Designing an antibody Fv against an ArsR family transcriptional regulator from Bacillota

Target sequence: MDPEERELVRVYRALGDQTRLAMVRLLARREEMGCGELAEALDLTRPTLSYHTRILEESRLIDVRKEGAYRFYRLRRADVGRWAPAVLGTLKGDIES

Starting heavy chain (HC) and light chain (LC), each numbered sequentially: VH: QVQLQESGAELMKPGASVKLSCKTSGYSFNIGLMEWLKQRPGHGLEWVGEIIVRAGNAKYNEKFKGRATFTADTSSNMAYMQLSSLTTEDSAIYYCARVDLFQLLLMAYWGQGTSVTVSS VL: DIVMTQSPSSLSVSAGEKVTLSCKSSQSLLDDDAKQHYLAWYQQKPGQAPKLLIYGASTRASGVPDRFTGSGSGTDFTLTISSVQAEDLAVYYCQNDLSYPLTFGAGTKLELK

Structure prediction before any mutation:
């Protein structure tokens, strides 16, 4: 598998989860969110949040900034736009209920 | 289904404070964002701001910052907007609207609106 | 703040006519990463809350009839109703959904003769 296709598969696997899609959508709107803030916005426990954010980070879809004991998450919009622009459009341009 | 029920009409005097409520019926109250909007008679819509309902974190339109305060009570599925230092320019219909993170980040669900009248 | 300008302010048409409503933004609503324009249209019938009609400039919300078409790009957007019906009597608002603060146009009131 050529390296670019491998990256695409990895991105699709990371985005193939309802919770991680919601995380991406929220981070696209709010730019940067703290760990506690993101967990509460999605009604997640801290271990569950860590599981999902690790997957997004390993897929290079989010950046993590550490400030002392606190973690802050930011969407890597350019990378999401490169591999899966419809996810960002779906976040803002798709309103099917 | 998500339904938003807003509080009843308010008659207020200049300088007073009003607290409006919005009750969500549905499974997603604890998740996502709630928007508050102002609509003056014969005018367009104006975004007052939004709150992450479970976390209580809010963003306000600068035009209302310092006067508008959003809160939420997840045990009762109630969101609130308090607006202080009322003037006749605050006479309007105020809407709550819900953003569903699992469907869209757009205001798909709206309350029926609360009329606030400020007169001396 | 992104200023949204709608025209005309009101318009009176006969049932079955085609109408075109204009919305202009003070800056581009294109998100280069999403490849979409973050522009929404709302319909507000008399005595009702606004209802989301179009998002992403051109995508119809669920349950919106095919006669409603959104189009445009950059700073210039159009809502077209191909054959106006009686239930389309409403005020139509466009909205900047690109950045805070979220901003709306002043609305176009559609009346039937």
């Amino acid at each position: 598998m050529d390296p670019e296709e491998r990256e695409l598969v990895r991105v699709y696997r990371a985005l193939g989860d309802q919770t991680r899609l919601a995380m991406v959508r929220l981070l696209a709107r709010r730019e940067e969110m703290g760990c506690g803030e993101l967990a509460e916005a999605l009604d997640l426990t801290r271990p569950t949040l860590s599981y999902h954010t690790r997957i997004l980070e390993e897929s290079r879809l989010i950046d993590v900034r550490k400030e002392g004991a606190y973690r802050f998450y930011r969407l890597r919009r350019a990378d999401v736009g490169r591999w899966a622009p419809a996810v960002l459009g779906t976040l803002k341009g798709d309103i099917e209920s | 289904q998500v339904q938003l029920q807003e509080s009843g009409a308010e008659l207020m005097k200049p300088g007073a404070s009003v607290k409006l409520s919005c009750k969500t019926s549905g499974y997603s109250f604890n998740i996502g964002l709630m928007e508050w909007l102002k609509q003056r008679p014969g005018h367009g819509l104006e975004w007052v701001g939004e709150i992450i309902v479970r976390a209580g974190n809010a963003k306000y339109n600068e035009k209302f910052k310092g006067r508008a305060t959003f809160t939420a009570d997840t045990s009762s599925n109630m969101a609130y907007m308090q607006l202080s230092s009322l003037t006749t320019e605050d006479s309007a219909i105020y809407y709550c609207a819900r953003v569903d993170l699992f469907q869209l980040l757009l205001m798909a669900y709206w309350g029926q609106g609360t009329s606030v009248t400020v007169s001396s | 703040d992104i200023v949204m300008t709608q025209s005309p302010s009101s318009l009176s048409v006969s049932a079955g006519e085609k109408v075109t409503l204009s919305c202009k933004s003070s800056q581009s609503l294109l998100d280069d990463d999403a490849k979409q324009h973050y522009l929404a249209w709302y319909q507000q019938k008399p005595g009702q809350a606004p209802k989301l009609l179009i998002y992403g400039a051109s995508t119809r919300a669920s349950g919106v009839p095919d006669r409603f078409t959104g189009s445009g790009s950059g700073t210039d957007f159009t809502l077209t109703i191909s054959s106006v019906q009686a239930e389309d009597l409403a005020v139509y608002y466009c909205q900047n959904d690109l950045s805070y603060p979220l901003t709306f146009g002043a609305g176009t009131k559609l009346e039937l003769k």

Every structure and binding outcome here is a computed prediction, and none has been measured.

1. HC Val99, in CDR-H3, has no steady contact with the target. Is HC V99E expected to increase affinity? No; a large decrease is expected. The candidate has no reliable pose, so contacts cannot explain the loss, though a charge may be hard to accommodate at the base of this loop.

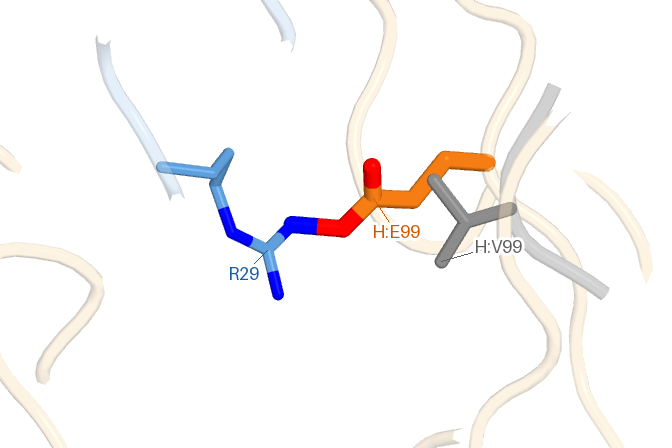
HC V99E beside target Arg29, with the old side chain gray, the new one orange and target residues blue. Only one of the repeated predictions is pictured each time, with dashes for its possible hydrogen bonds; the text follows the consensus of the predictions, so the two can differ.

2. HC Gln103 only grazes target Arg25. What does HC Q103R do to predicted affinity? Nothing discernible. Arginine also just grazes Arg25, suggesting that this side chain contributes little, and the starting sequence remains the working design.

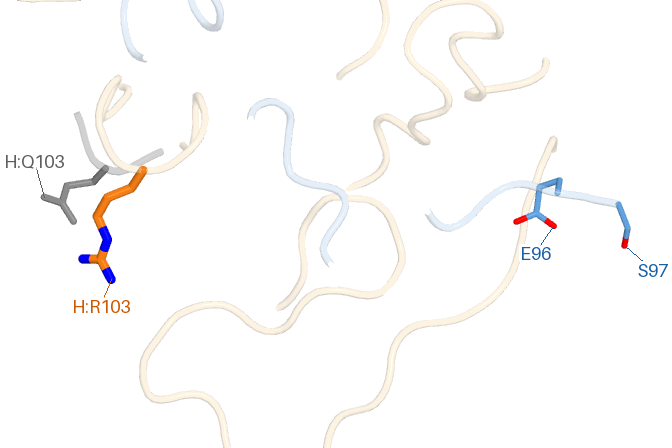
HC Q103R with target Glu96 and Ser97.

3. HC Leu105 packs against target Arg25 and Arg29, and its backbone hydrogen-bonds to Arg29. How does HC L105V rate for binding? Harmful, most likely. No dependable pose emerges, but valine may be too short to cover the arginines' hydrocarbon stems.

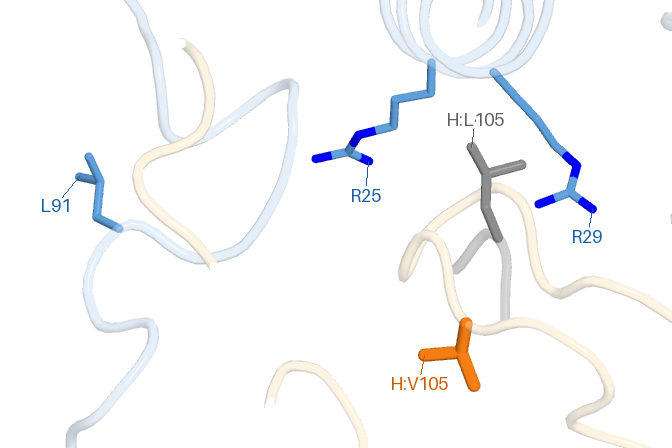
HC L105V with target Arg25, Arg29 and Leu91.

4. HC Asn57, in CDR-H2, touches and hydrogen-bonds to target Glu37. Is HC N57S expected to strengthen binding? Yes, a large increase is expected, and this becomes the working design. Serine keeps the same contacts, so they do not explain the gain; perhaps a smaller hydrogen-bond donor fits more easily.

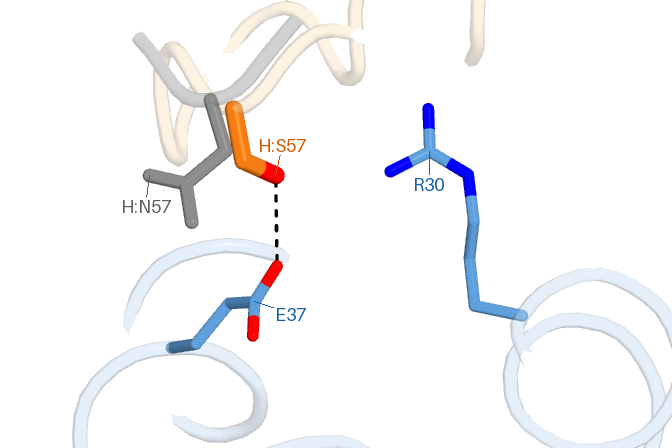
HC N57S with target Arg30 and Glu37.

5. HC Arg54 forms a salt bridge with target Asp43, bonds to the Glu40 backbone and touches Ala41. LC Gln36 rests on target Gly89, LC Tyr38 brushes Arg77 and Leu88, and LC Leu98 has no steady partner. How does HC R54G + LC Q36Y + LC Y38F + LC L98Y affect predicted affinity? It falls. The pose shifts, and although LC Tyr36 reaches target Thr90, HC Gly54 merely skims Glu40. Losing the arginine's bonds is a plausible cause, but no edit is isolated.

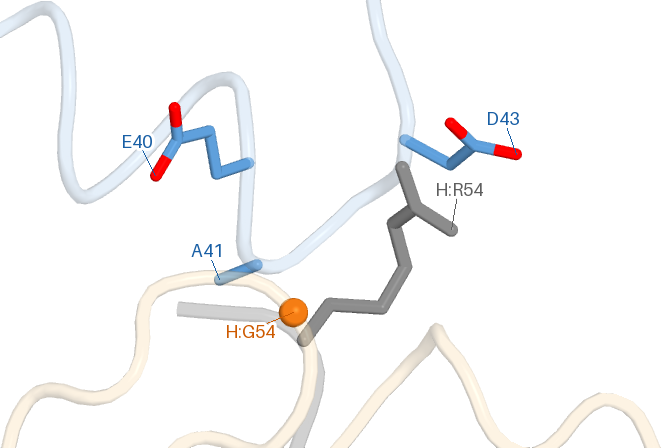
HC R54G with target Glu40, Ala41 and Asp43.

6. LC His37 makes no lasting target contact. How does LC H37N rate for binding? Probably harmful. Asparagine meets target Leu91, but the binder moves and HC Arg54 loses its bond to the Glu40 backbone, which may outweigh the new contact.

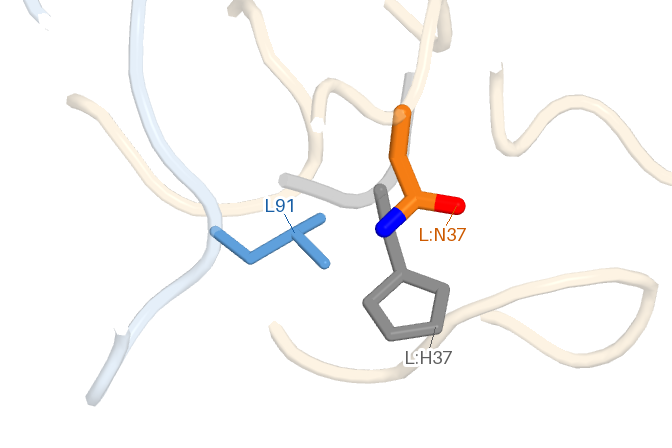
LC H37N with target Leu91.

7. HC Ser57 hydrogen-bonds to target Glu37, while LC Leu98 lacks a steady partner. Is HC S57I + LC L98A expected to raise affinity? No; a large drop is expected. In an altered pose, LC Ala98 touches target Ile95, and HC Ile57 lies against Glu37 without bonding to it. Replacing a small donor with hydrocarbon beside an acid probably hurts, though the LC edit may share the blame.

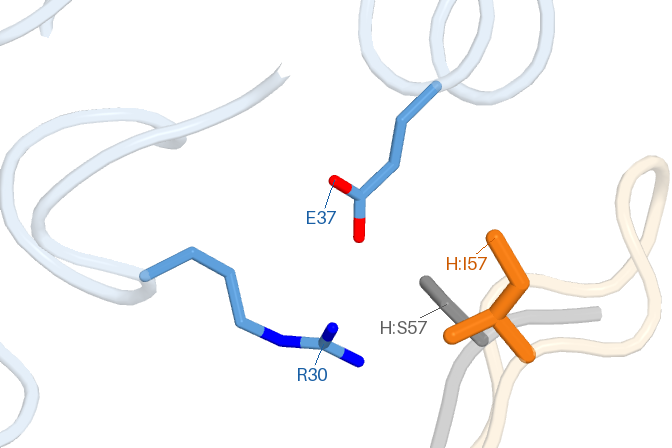
HC S57I with target Arg30 and Glu37.

8. LC Gln36 rests on target Gly89. What effect does LC Q36H have on predicted affinity? It decreases. Histidine touches target Leu88 and bonds to its backbone, but the pose changes, and HC Arg54 and HC Ala55 leave target Ala41. The local gain may come at the heavy chain's expense.

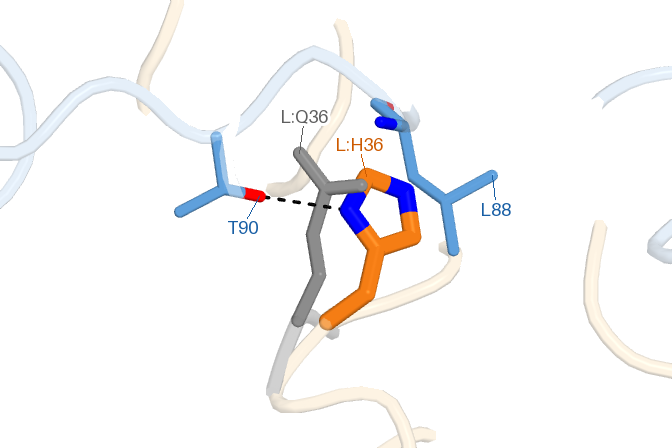
LC Q36H with target Leu88 and Thr90, the old binder laid onto the new pose.

9. HC Glu35 forms a salt bridge with target Arg29. How does HC E35Q rate for binding? Very harmful, most likely. Glutamine hardly touches Arg29, and the pose shifts. Since the two side chains are similar in size, the negative charge appears to be what matters.

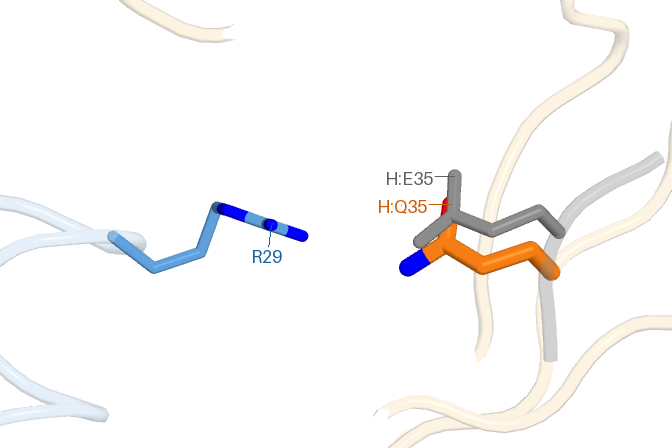
HC E35Q with target Arg29.

10. LC Ala34 packs against target Leu88. Is LC A34E expected to increase affinity? No; a decrease is expected. Glutamate keeps that contact and adds a salt bridge to target Arg77, yet the binder moves and HC Arg54 loses its Glu40 backbone bond. Another acid near LC Asp31 and LC Asp33 may add little and sit poorly against leucine.

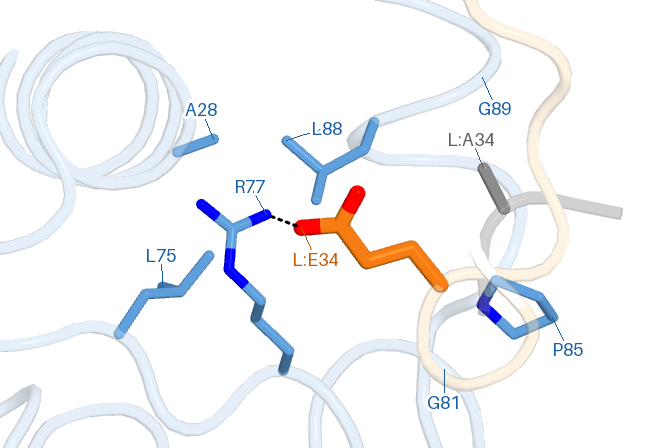
LC A34E with target residues including Arg77, Pro85 and Leu88.

11. HC Leu33 brushes target Leu26, Arg29 and Arg30, and HC Ile52 packs against Leu26, Arg30 and Ala41. HC Arg54 grips target Glu40 and Asp43, while LC Leu102 grazes Arg29. How does HC L33F + HC I52T + HC R54H + LC L102V affect predicted affinity? It falls sharply. Without a reliable pose the cause is unclear, although threonine offers less nonpolar surface and histidine lacks arginine's reach and dependable charge.

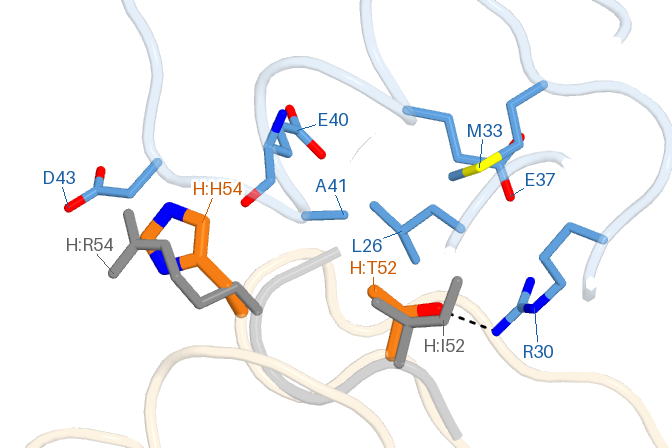
HC R54H and HC I52T with target residues including Leu26, Arg30, Glu40, Ala41 and Asp43.

12. HC Ala55 touches target Ala41, and LC Tyr100 hydrogen-bonds to target Arg29. How does HC A55G + LC Y100I rate for binding? Harmful, most likely. Glycine only skims target Glu40, isoleucine finds no steady partner, and the shifted pose breaks the salt bridge from HC Glu50 to Arg29. Either edit could be responsible.

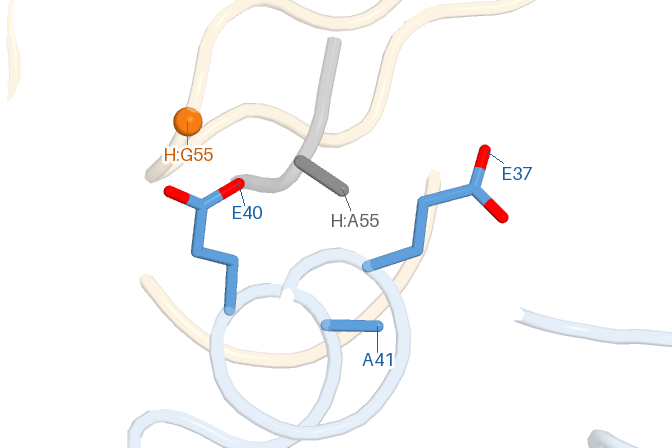
HC A55G with target Glu37, Glu40 and Ala41.

13. LC Gln36 still lies against target Gly89. Is LC Q36L expected to increase affinity? No; no change is expected, and it is not kept. Leucine takes up a contact with target Leu88 as LC Ala34 gives one up, possibly an even trade.

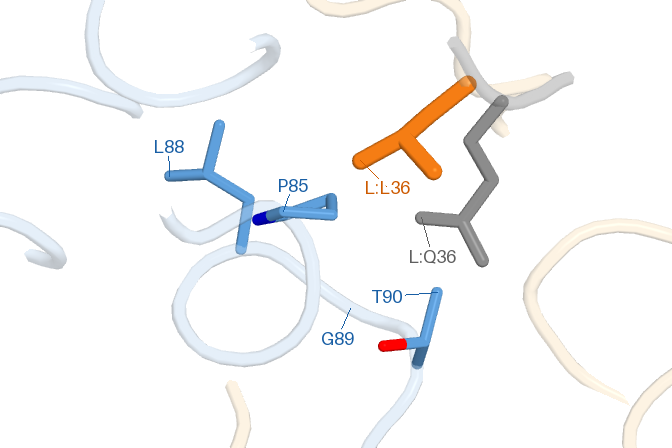
LC Q36L with target Pro85, Leu88, Gly89 and Thr90, the old binder laid onto the new pose.

14. HC Leu33 barely reaches target Leu26, Arg29 and Arg30, and LC Gln36 touches Gly89. What does HC L33F + LC Q36S do to predicted affinity? It rises, and both edits join the working design. Phenylalanine packs against the residues leucine only brushed, while serine has no steady contact. An aromatic ring should suit leucine and arginine neighbors, but it cannot take sole credit. Its presence here suggests that candidate 11 suffers from its other edits or their combination.

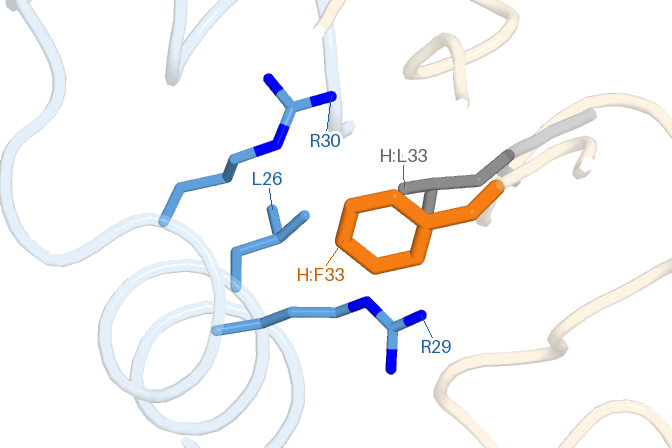
HC L33F with target Leu26, Arg29 and Arg30.

15. HC Ile52 now packs against target Arg30 and Ala41, and LC Asp32 has no steady contact. How does HC I52L + LC D32E rate for binding? Neutral, most likely, so the working design stands. Leucine trades Arg30 for target Leu26, and glutamate finds no partner. Both edits preserve the original chemistry, which may explain the tie.

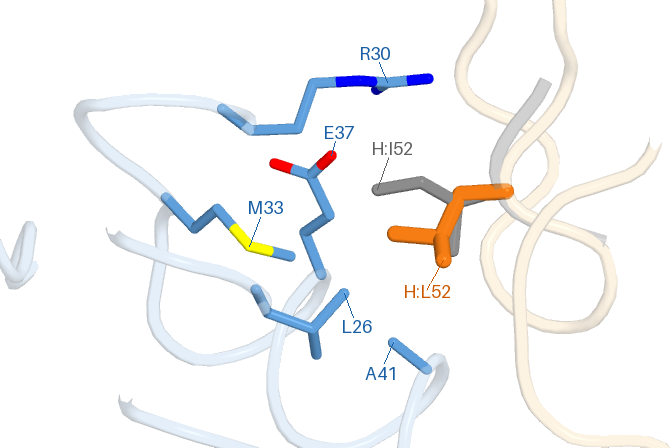
HC I52L with target Leu26, Arg30, Met33, Glu37 and Ala41.

16. HC Ala55 touches target Ala41, and HC Phe102 covers target Gln18 and Ala22. Is HC A55K + HC F102L expected to strengthen binding? No; a large decrease is expected. Lysine gives up Ala41 and barely meets target Glu40, while leucine keeps only Ala22. Lost packing at either site could account for this.

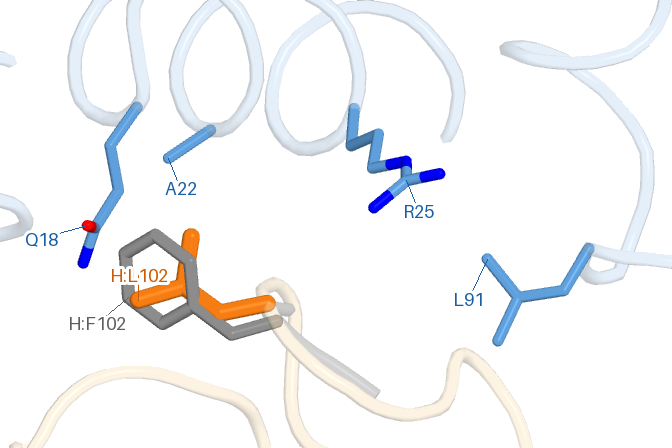
HC F102L with target Gln18, Ala22, Arg25 and Leu91.

17. HC Ile31 touches target Leu42, HC Ile52 meets Arg30 and Ala41, LC Asp32 lacks a partner, and LC Ala34 touches Leu88. How does HC I31F + HC I52L + LC D32E + LC A34I affect predicted affinity? It increases, and all these edits are kept. In a shifted pose, HC Phe31 spans target Leu42 and Asp43, and LC Ile34 spans Pro85 and Leu88. HC Leu52 and LC Glu32 behave as in candidate 15, where the pair is neutral, so the gain probably involves the larger hydrophobic side chains at HC 31, LC 34 or both.

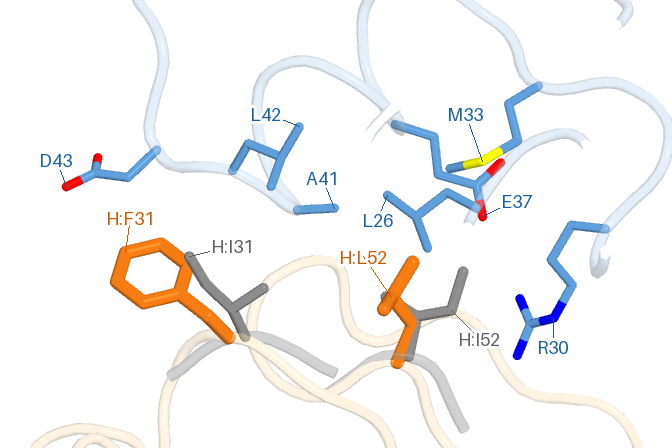
HC I52L and HC I31F with target residues including Leu26, Ala41, Leu42 and Asp43.

Candidate 17 is the best overall, with a confident modelled interface and far stronger predicted binding than the start. It carries HC I31F + L33F + I52L + N57S and LC D32E + A34I + Q36S.

Final sequences: VH: QVQLQESGAELMKPGASVKLSCKTSGYSFNFGFMEWLKQRPGHGLEWVGEILVRAGSAKYNEKFKGRATFTADTSSNMAYMQLSSLTTEDSAIYYCARVDLFQLLLMAYWGQGTSVTVSS VL: DIVMTQSPSSLSVSAGEKVTLSCKSSQSLLDEDIKSHYLAWYQQKPGQAPKLLIYGASTRASGVPDRFTGSGSGTDFTLTISSVQAEDLAVYYCQNDLSYPLTFGAGTKLELK

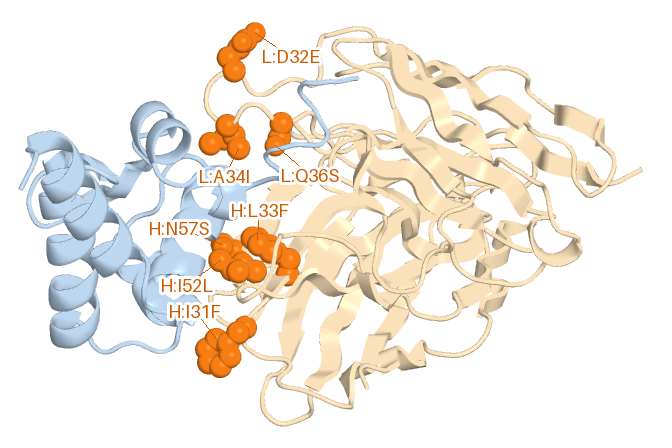
The final complex, with the target pale blue, the binder pale orange and side chains that differ from the start as orange spheres.

The predictions favor a binder that surrounds target Arg29 and Arg30 with acids at HC 35 and HC 50, an aromatic ring at HC 33 and the hydrogen-bonding LC Tyr100. They favor a small donor at HC 57 for target Glu37, and arginine at HC 54 for Glu40 and Asp43. The single edits at HC 35 and HC 57 give the clearest evidence; the other preferences come from combined edits or modelled contacts.

Around these polar contacts, the predictions favor well-fitted nonpolar side chains: HC Leu105 on target Arg25 and Arg29, HC Phe102 on Gln18 and Ala22, HC Phe31 on Leu42, and HC Ala55 with leucine or isoleucine at HC 52 on Ala41. LC Ile34 covers target Pro85 and Leu88, while LC Asp31 pairs with Arg77.

The models argue against neutralizing HC Glu35, shortening HC Leu105, or putting glutamate at HC 99 or LC 34. They also caution against new CDR-L1 contacts that pull the heavy chain out of its fit on target Glu40 and Ala41.